# Mutating an antibody Fv against ribosomal protein uL22

The target was uL22, a protein of the large ribosomal subunit, from an unclassified Candidatus Dependentiae organism. The site spanned helices, strands and loops rich in lysine and arginine, with several hydrophobic side chains among them.

Target sequence: MQFKAQTRYIWYSPYKLRLLADVIRGKDVVSAMQWLSMYKVKRTVPVYKTLKSAVANAKDRENHEPRDLVVAEVRVDQGPIRHYFKPGAQGRSVPLRARQSHITIVVAPRTDVEKTKNKKNKLAKEA

Starting Fv: VH: QVQLVQSGAEVKKPGASVKVSCKASGYTDDDDVYHWVRQAPGQGLEWMGYIFADNGLKKYNEKFKGKATMTSDTSASTAYMELSSLRSDDTAVYYCARYEDGPEDRMYWGQGTTVTVSS VL: DIVMTQSPSTLSASVGDRVTITCKASQSVNKYVAWYQQKPGKAPKLLISDASKLKSGVPSRFSGSGSGTEFTLTISSLQPDDFATYFCQQQDRTPYTFGQGTKLEIK

Predicted starting complex, target first:
């Protein structure tokens, strides 16, 4: 059984956020949360909070503990483009565009993920 | 606008190390990402890893973990890659590339640094 | 690791021809494929990102399409400047693997 959470309208590039998603994908939840907390910056805080929400859903619905869960899926979607200005040199404003992001994190019990992985490995071996 | 200038060609003996630099000039954002890509003679392209310019957050291709060490110096707008315990099969052109968010989402490439490892 | 397989490995064509290069991923990479052009002794040049997004300064005769596991790069009317080696790269998950390359030669 899988447990999902989503955060939308993150003020961070989908390209750069996908780099973070790749680091935590497939990790056990405890390791992923530890890694994200090490780099508490603008880009990692929304990812950490989304993961924490997915874990809370697993606790509430099926009473899973974080040590029993893995990050099964991480998906980053493009959000809208926002226009803003950043202060530049000599009092000038630099016009900027930033694409916002949406992130979806799915956690699942380690045993469920291991079953799926073993099935895929068997199929690849027979192909 | 942004240009990446890499350090010059290197000839090294097996067992030595080399540190390749990649200096960005022009306006740069401090949380941009550098990628390193190599190309052995007559071969295709091989992704080695990335590093965020601001805090050094990085990911290596497992193939190069232990061989390559990526670092960055935000104040100098320079990324570095050090290759250790060089072997002849480390002979390649090493490229840096920098992804920048902007009006056009751009990828800038350095000119490449040839590293030749021979006895 | 996701294997990116390009076809053909070598393509001979004449100026004015329409050419198509295909890249197949061993598993889904969504739309996250880039296409590069590389001439001898030069760094790769990014042509297309996210399967179909043409980069600024790249001639409109270049186009890309695809999602999931199959992607194509098309040059609608080949010019002399287009004879080069072309690479696809998946950018969905690390390691960001490249295809083996397609050498486009003058016939």
């Amino acid at each position: 059984m899988q447990f999902k959470a989503q955060t939308r309208y993150i003020w961070y590039s989908p390209y750069k956020l996908r780099l973070l998603a790749d680091v935590i994908r497939g990790k056990d939840v405890v390791s992923a949360m530890q890694w994200l907390s090490m780099y508490k910056v603008k880009r990692t805080v929304p990812v950490y909070k989304t993961l924490k929400s997915a874990v809370a859903n697993a606790k509430d619905r099926e009473n899973h503990e974080p040590r029993d869960l893995v990050v099964a899926e991480v998906r980053v979607d493009q959000g809208p483009i926002r226009h803003y200005f950043k202060p530049g040199a000599q009092g000038r404003s630099v016009p900027l565009r930033a694409r916002q992001s949406h992130i979806t994190i799915v956690v699942a019990p380690r045993t469920d993920v291991e079953k799926t992985k073993n099935k895929k490995n068997k199929l690849a071996k027979e192909a | 606008q942004v240009q990446l200038v890499q350090s010059g060609a290197e000839v090294k003996k097996p067992g030595a190390s080399v540190k390749v630099s990649c200096k960005a000039s022009g306006y740069t954002d401090d949380d941009d990402v550098y990628h390193w890509v190599r190309q052995a003679p007559g071969q295709g392209l091989e992704w080695m890893g990335y590093i965020f310019a601001d805090n050094g957050l990085k990911k290596y291709n497992e193939k190069f973990k232990g061989k390559a060490t990526m670092t960055s110096d935000t104040s100098a707008s320079t990324a570095y890659m050090e290759l250790s315990s060089l072997r002849s099969d480390d002979t390649a052109v090493y490229y840096c590339a920098r992804y920048e968010d902007g009006p056009e989402d751009r990828m800038y490439w350095g000119q490449g640094t040839t590293v030749t490892v021979s006895s | 690791d996701i294997v990116m397989t390009q076809s053909p490995s070598t393509l001979s064509a004449s100026v004015g021809d329409r050419v198509t290069i295909t890249c197949k991923a061993s598993q889904s990479v969504n739309k996250y494929v880039a296409w590069y052009q590389q001439k001898p002794g030069k760094a790769p040049k990014l042509l297309i990102s996210d399967a179909s997004k043409l980069k600024s300064g790249v001639p409109s005769r270049f186009s890309g399409s695809g999602s999931g596991t199959e992607f194509t790069l098309t040059i609608s009317s080949l010019q002399p400047d287009d004879f080069a080696t072309y690479f696809c790269q998946q950018q969905d998950r690390t390691p960001y693997t490249f295809g083996q390359g397609t050498k486009l030669e003058i016939k």

HC and LC denote the binder's heavy and light chains, each numbered sequentially. Every structure and binding outcome described here came from computation, and none was measured.

## Trial 1: HC Y99H

The starting design served as the current lead. In CDR-H3, HC Tyr99 rested against target Tyr15 and Lys16. Y99H yielded a binder predicted to be equivalent, and it was not kept. Histidine touched only Tyr15, while HC Tyr27 and Asn55 gained hydrogen bonds to the target, perhaps offsetting the reduced packing.

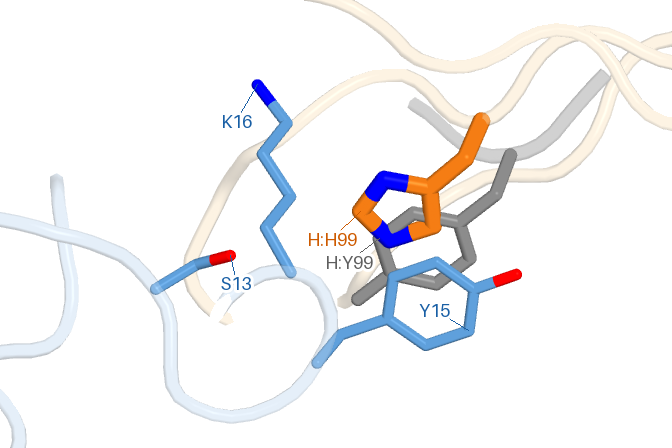
HC Y99H near target Ser13, Tyr15 and Lys16, with the old side chain gray, the new one orange and target residues blue. Throughout, dashed lines are the polar contacts of just the one model drawn; some don't hold up in repeat predictions, and the text doesn't count them.

## Trial 2: HC D101L

HC Asp101, in CDR-H3, hydrogen-bonded to target Ser13 and lay against Lys16 in a salt bridge. With D101L, predicted binding appeared greatly diminished, and aspartate stayed. The variant could not be placed reliably, so its contacts were unknown. A hydrocarbon side chain probably suited this polar, positively charged patch poorly.

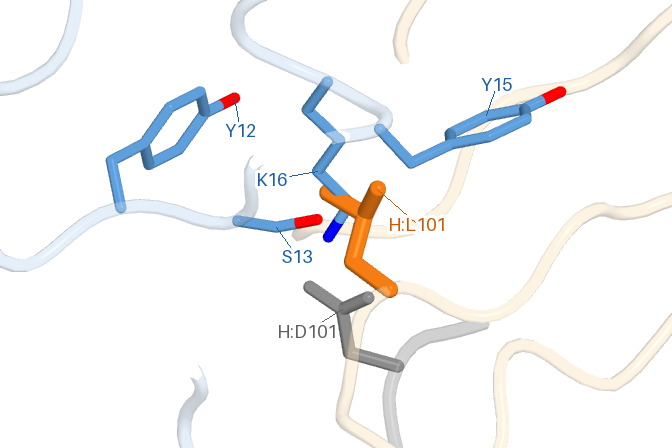
HC D101L laid onto the earlier design's pose, near target Tyr12, Ser13, Tyr15 and Lys16.

## Trial 3: HC F52R

HC Phe52, in CDR-H2, packed against target Lys16, Leu19 and Arg43. With F52R, predicted binding deteriorated sharply relative to the current lead, which was retained. No dependable arrangement of the complex emerged. The mutation plausibly did two kinds of harm, removing an aromatic surface from Leu19 and putting a positive charge beside two others.

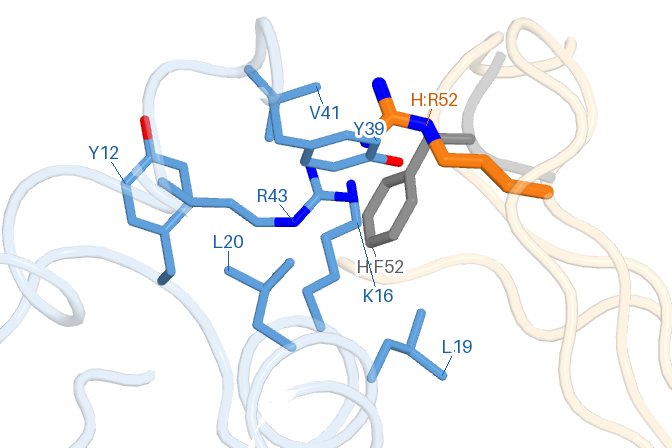
HC F52R among target residues including Lys16, Leu19 and Arg43.

## Trial 4: HC Y27N

HC Tyr27, in CDR-H1, only grazed target Lys86. When the Y27N variant was examined, the result was predicted parity with the current lead, so tyrosine stayed. Asparagine made no persistent target contact, suggesting that the ring's glancing touch had contributed little.

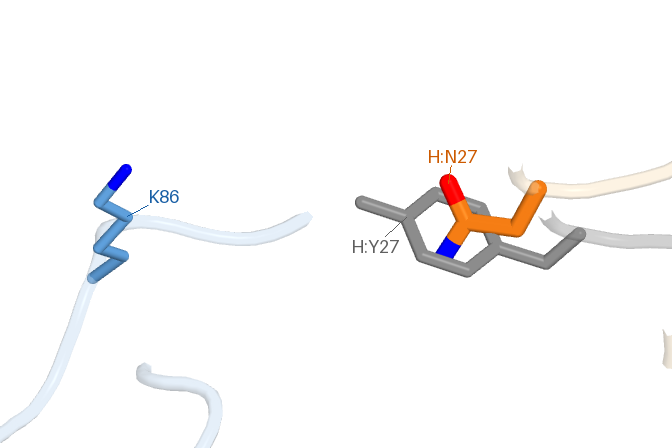
HC Y27N with target Lys86.

## Trial 5: HC R106Q

HC Arg106 belonged to CDR-H3 but did not consistently reach the target. R106Q yielded a binder computed to match the current lead and was set aside. Glutamine also stayed off the target. A salt bridge appeared elsewhere, between LC Asp50 and target Arg18, without evident benefit.

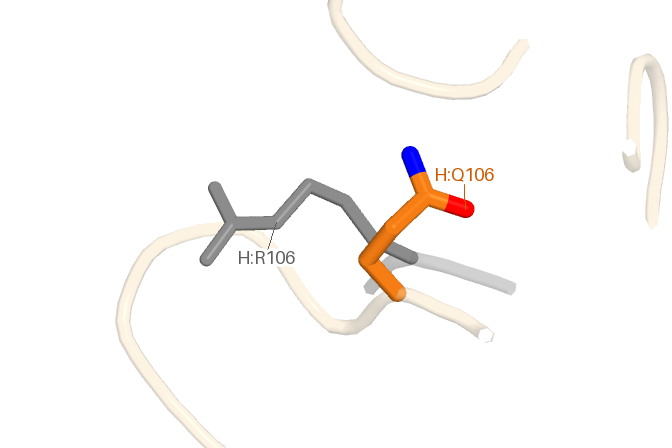
HC R106Q, with no target residue near enough to be drawn.

## Trial 6: LC Y32V

LC Tyr32, in CDR-L1, leaned on target Arg18. In the presence of Y32V, modelled binding appeared unaffected, and the current lead stood. Valine still touched Arg18, so that contact apparently needed no ring. New salt bridges to target Arg18 and Asp22 may have balanced HC contacts lost at target Lys16 and Leu20.

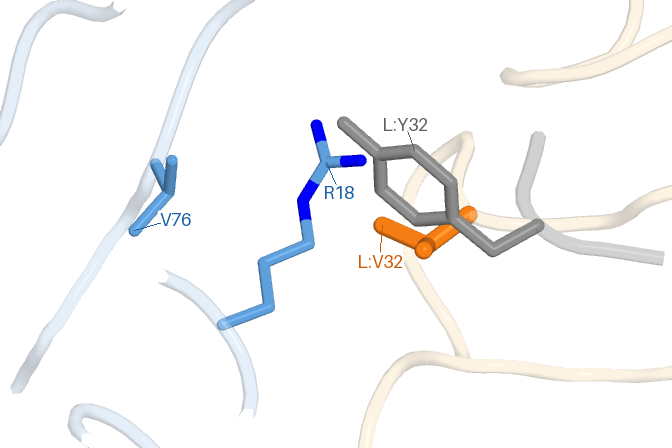
LC Y32V with target Arg18 and Val76.

## Trial 7: HC Y99L/D101H

This pair replaced HC Tyr99, which lay on target Tyr15 and Lys16, and HC Asp101, which bonded to target Ser13 and Lys16. Relative to the current lead, predicted binding deteriorated, and both mutations were dropped. The binder's placement was too uncertain to assign contacts. Losing the acid was a plausible cause, as in trial 2, but the two effects could not be separated.

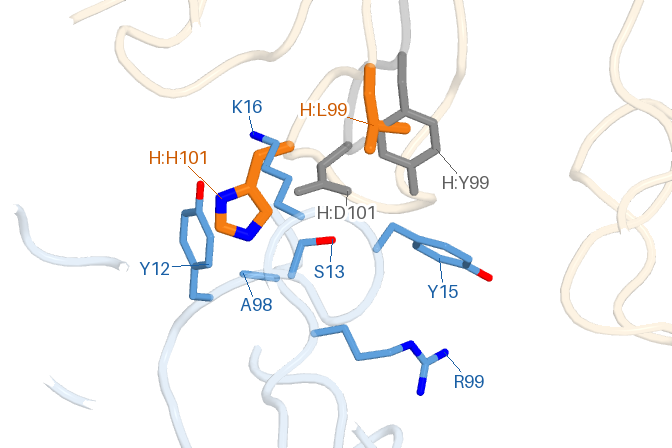
HC Y99L/D101H near target Ser13, Tyr15, Lys16 and Arg99.

## Trial 8: LC Q91E

LC Gln91, in CDR-L3, made a backbone hydrogen bond to target Arg18. For the Q91E variant, the result was a predicted gain in binding over the current lead, and the mutation was carried forward. Glutamate kept the same bond, while HC Asp101 lost its salt bridge to target Lys16. The contacts thus did not explain the gain, although added negative charge may have complemented the basic site at longer range.

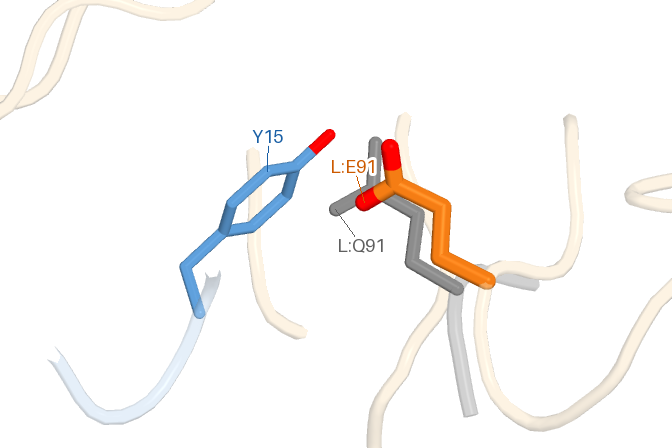
LC Q91E with target Tyr15.

## Trial 9: HC Y99H

HC Tyr99 still packed against target Tyr15 and Lys16. Y99H, applied to the binder carrying LC Q91E, yielded a predicted tighter binder, which became the current lead. Histidine again touched only Tyr15. Nearby, HC Asp101 recovered its bonds to target Ser13 and Lys16, while HC Asp31 lost a salt bridge to target Arg43.

The smaller ring may have let Asp101 settle more favorably. Because the same mutation was neutral in trial 1, its value seemed to depend on the rest of the sequence.

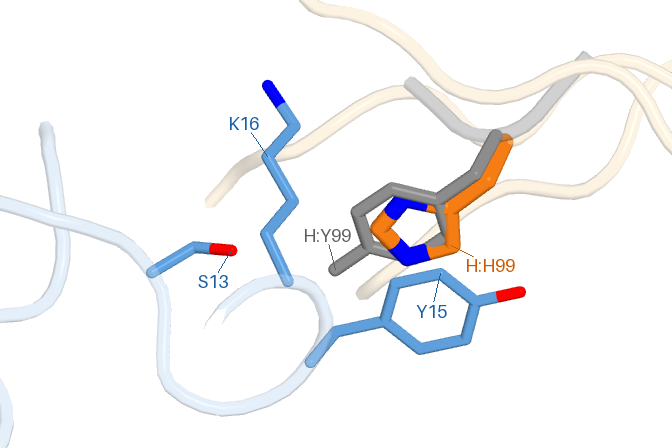
HC Y99H beside target Ser13, Tyr15 and Lys16.

## Trial 10: LC K55L/Y96F

LC Lys55, in CDR-L2, had no lasting target contact, whereas LC Tyr96, in CDR-L3, rested on target Leu19. In the presence of K55L/Y96F, predicted binding appeared enhanced, and both joined the current lead. LC Leu55 remained off the target, and LC Phe96 stayed on Leu19.

CDR-H3 changed partners. HC Asp101 traded target Lys16 for Arg99, HC Gly102 gained a backbone hydrogen bond to that arginine, and HC Asp105 met target Tyr15. Removing a positive charge or a hydroxyl near leucine could each have helped, but neither was tested alone.

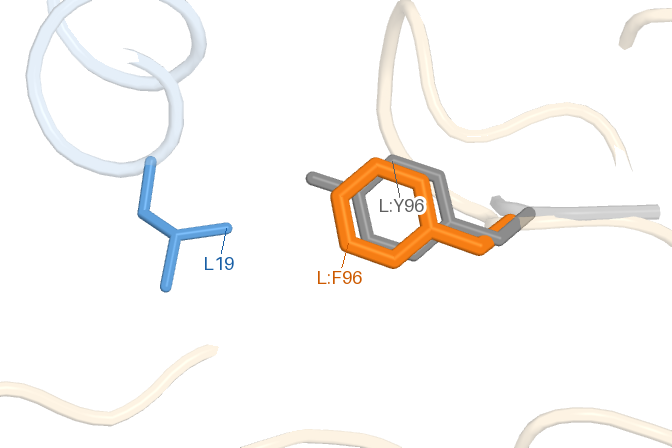
LC Y96F with target Leu19.

## Trial 11: LC T94N

LC Thr94, in CDR-L3, held target Asp22 through packing and both backbone and side-chain hydrogen bonds. With T94N, predicted binding deteriorated relative to the current lead, so threonine stayed. Asparagine kept only the backbone bond, and HC Asp101 returned from target Arg99 to Lys16. Polarity alone seemed insufficient, probably because the amide could not reproduce the position of threonine's hydroxyl.

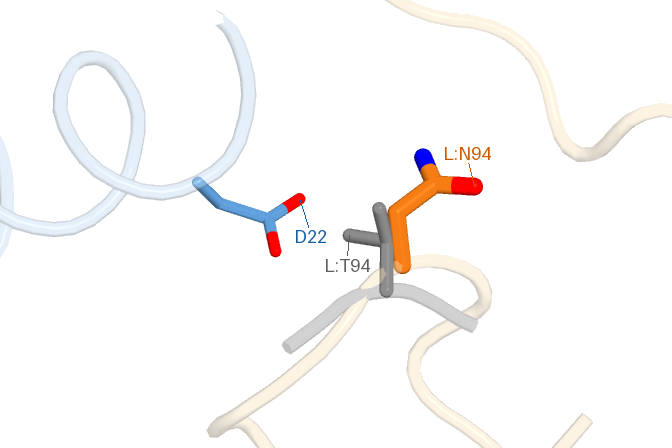
LC T94N with target Asp22.

## Trial 12: HC P103E

HC Pro103, in CDR-H3, touched target Arg97. Examination of P103E gave predicted parity with the current lead, and proline was retained. Glutamate packed against target Ile81 and Arg97 and formed a salt bridge with the latter. The cost of dehydrating the charges or loosening the loop may have cancelled the benefit.

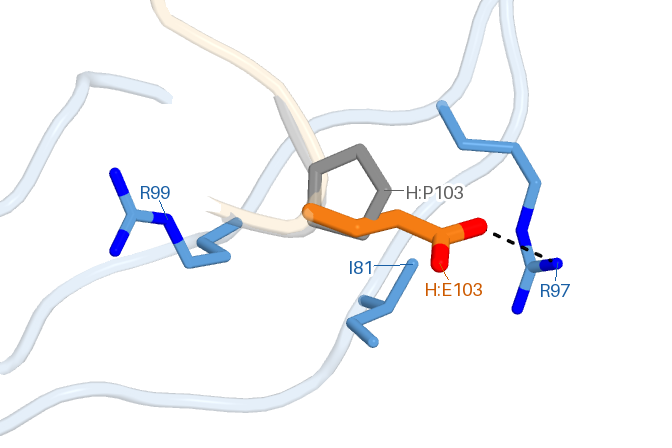
HC P103E near target Ile81, Arg97 and Arg99.

## Trial 13: HC V33L

HC Val33, in CDR-H1, sat against target Leu19. V33L yielded a binder expected to equal the current lead and was not adopted. The longer leucine also reached target Tyr15 and Lys16. Meanwhile HC Asp29 switched from target Lys86 to Lys16, and HC Asp32 lost its own bridge to Lys16, suggesting a roughly even exchange.

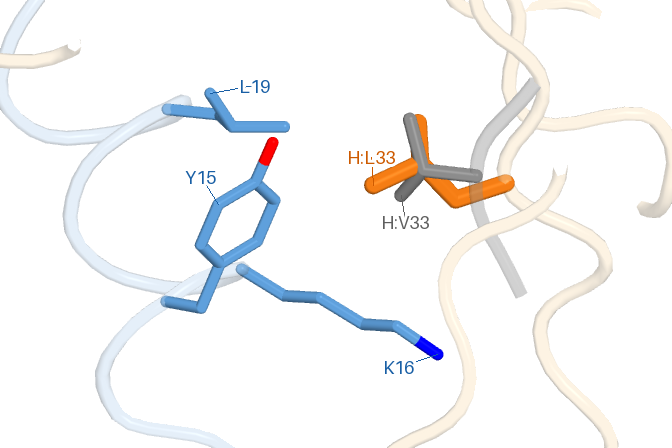
HC V33L near target Tyr15, Lys16 and Leu19.

## Trial 14: HC Y50M

HC Tyr50, in CDR-H2, also contacted target Leu19. With Y50M, modelled binding appeared greatly diminished, and the current lead was kept. Methionine still touched Leu19, but HC Phe52 lost target Lys16, and HC Asp101 shifted from target Arg99 to Lys16. The rigid ring may have supported the surrounding interface in a way that a flexible chain could not.

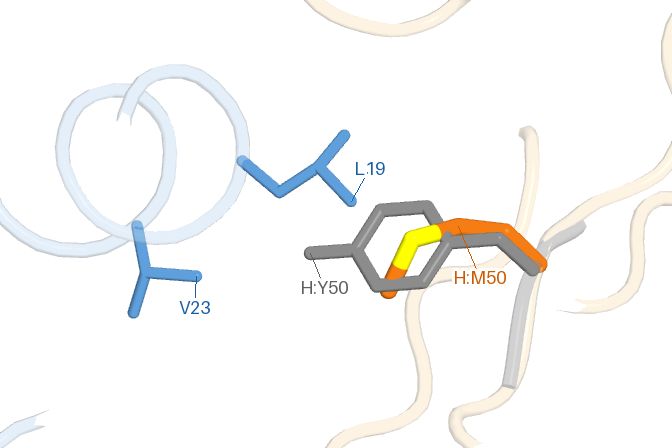
HC Y50M with target Leu19 and Val23.

## Trial 15: HC D31F/G56L

HC Asp31, in CDR-H1, packed against and hydrogen-bonded to target Tyr12, and held Lys16 by a salt bridge and a backbone hydrogen bond. HC Gly56, in CDR-H2, brushed target Tyr39 and Arg43. With D31F/G56L, predicted binding fell far below that of the current lead, and the pair was discarded.

HC Phe31 kept only the backbone bond, and HC Leu56 made no regular contact. The lost acid offered one explanation and strain from replacing glycine another, and this trial could not distinguish them.

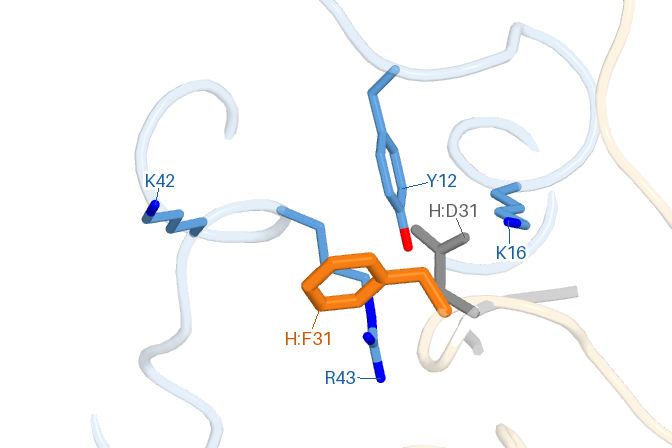
HC D31F near target Tyr12, Lys16, Lys42 and Arg43.

## Trial 16: LC T94L

LC Thr94 packed against target Asp22 and made two hydrogen bonds to it. For T94L, the result was a predicted loss of binding relative to the current lead, which remained unchanged. Leucine preserved the packing but neither bond. Together with T94N, this suggested that the hydroxyl's bond mattered, since both replacements lacked it.

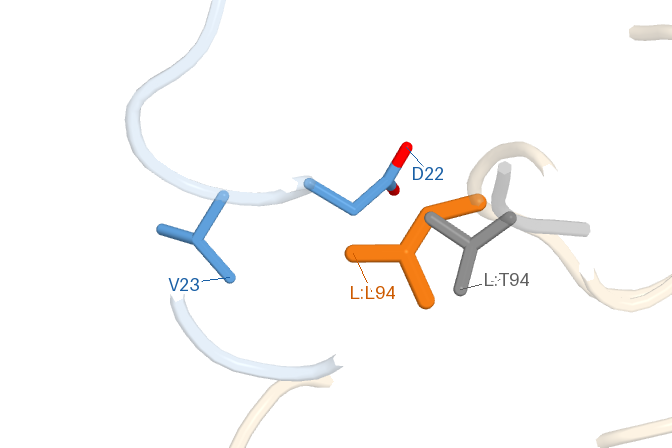
LC T94L with target Asp22 and Val23.

## The resulting design and the target's preferences

The best design carried HC Y99H and LC K55L/Q91E/Y96F. It was predicted to bind far better than the starting Fv, with a confidently modelled interface.

Final Fv: VH: QVQLVQSGAEVKKPGASVKVSCKASGYTDDDDVYHWVRQAPGQGLEWMGYIFADNGLKKYNEKFKGKATMTSDTSASTAYMELSSLRSDDTAVYYCARHEDGPEDRMYWGQGTTVTVSS VL: DIVMTQSPSTLSASVGDRVTITCKASQSVNKYVAWYQQKPGKAPKLLISDASKLLSGVPSRFSGSGSGTEFTLTISSLQPDDFATYFCQQEDRTPFTFGQGTKLEIK

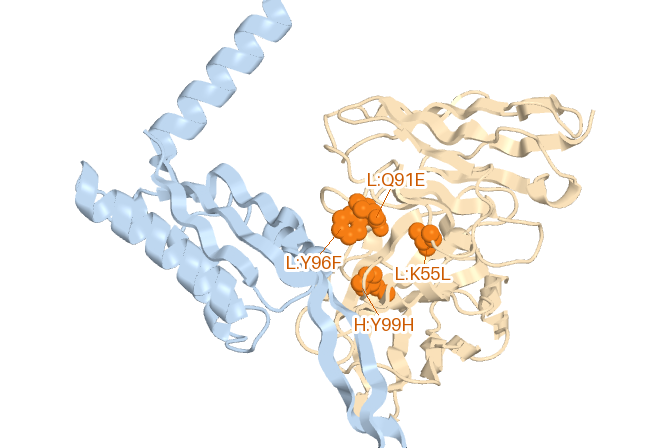
The whole final complex, with the target pale blue, the binder pale orange and side chains that differ from the start as orange spheres.

The predictions favored hydrophobic cover for target Leu19, supplied by HC Val33, Tyr50 and Phe52 and LC Phe96. Aromatic rings were preferred at HC 50 and 52, while HC 33 also accepted leucine. Against target Tyr15, histidine was favored at HC 99 once LC Glu91 was present.

Around this patch, they favored acids facing the target's bases: HC Asp31 at Lys16, HC Asp101 within reach of Lys16 or Arg99, and LC Glu91 near Arg18. Target Asp22 was best served by the small hydroxyl-bearing side chain of LC Thr94.

The predictions argued against placing a positive charge at HC 52, a flexible chain at HC 50 or hydrophobic residues in place of the interface acids, and against giving up the hydroxyl at LC 94. HC 27, 103 and 106 and LC 32 tolerated the replacements tried, but extra contacts alone did not ensure tighter predicted binding.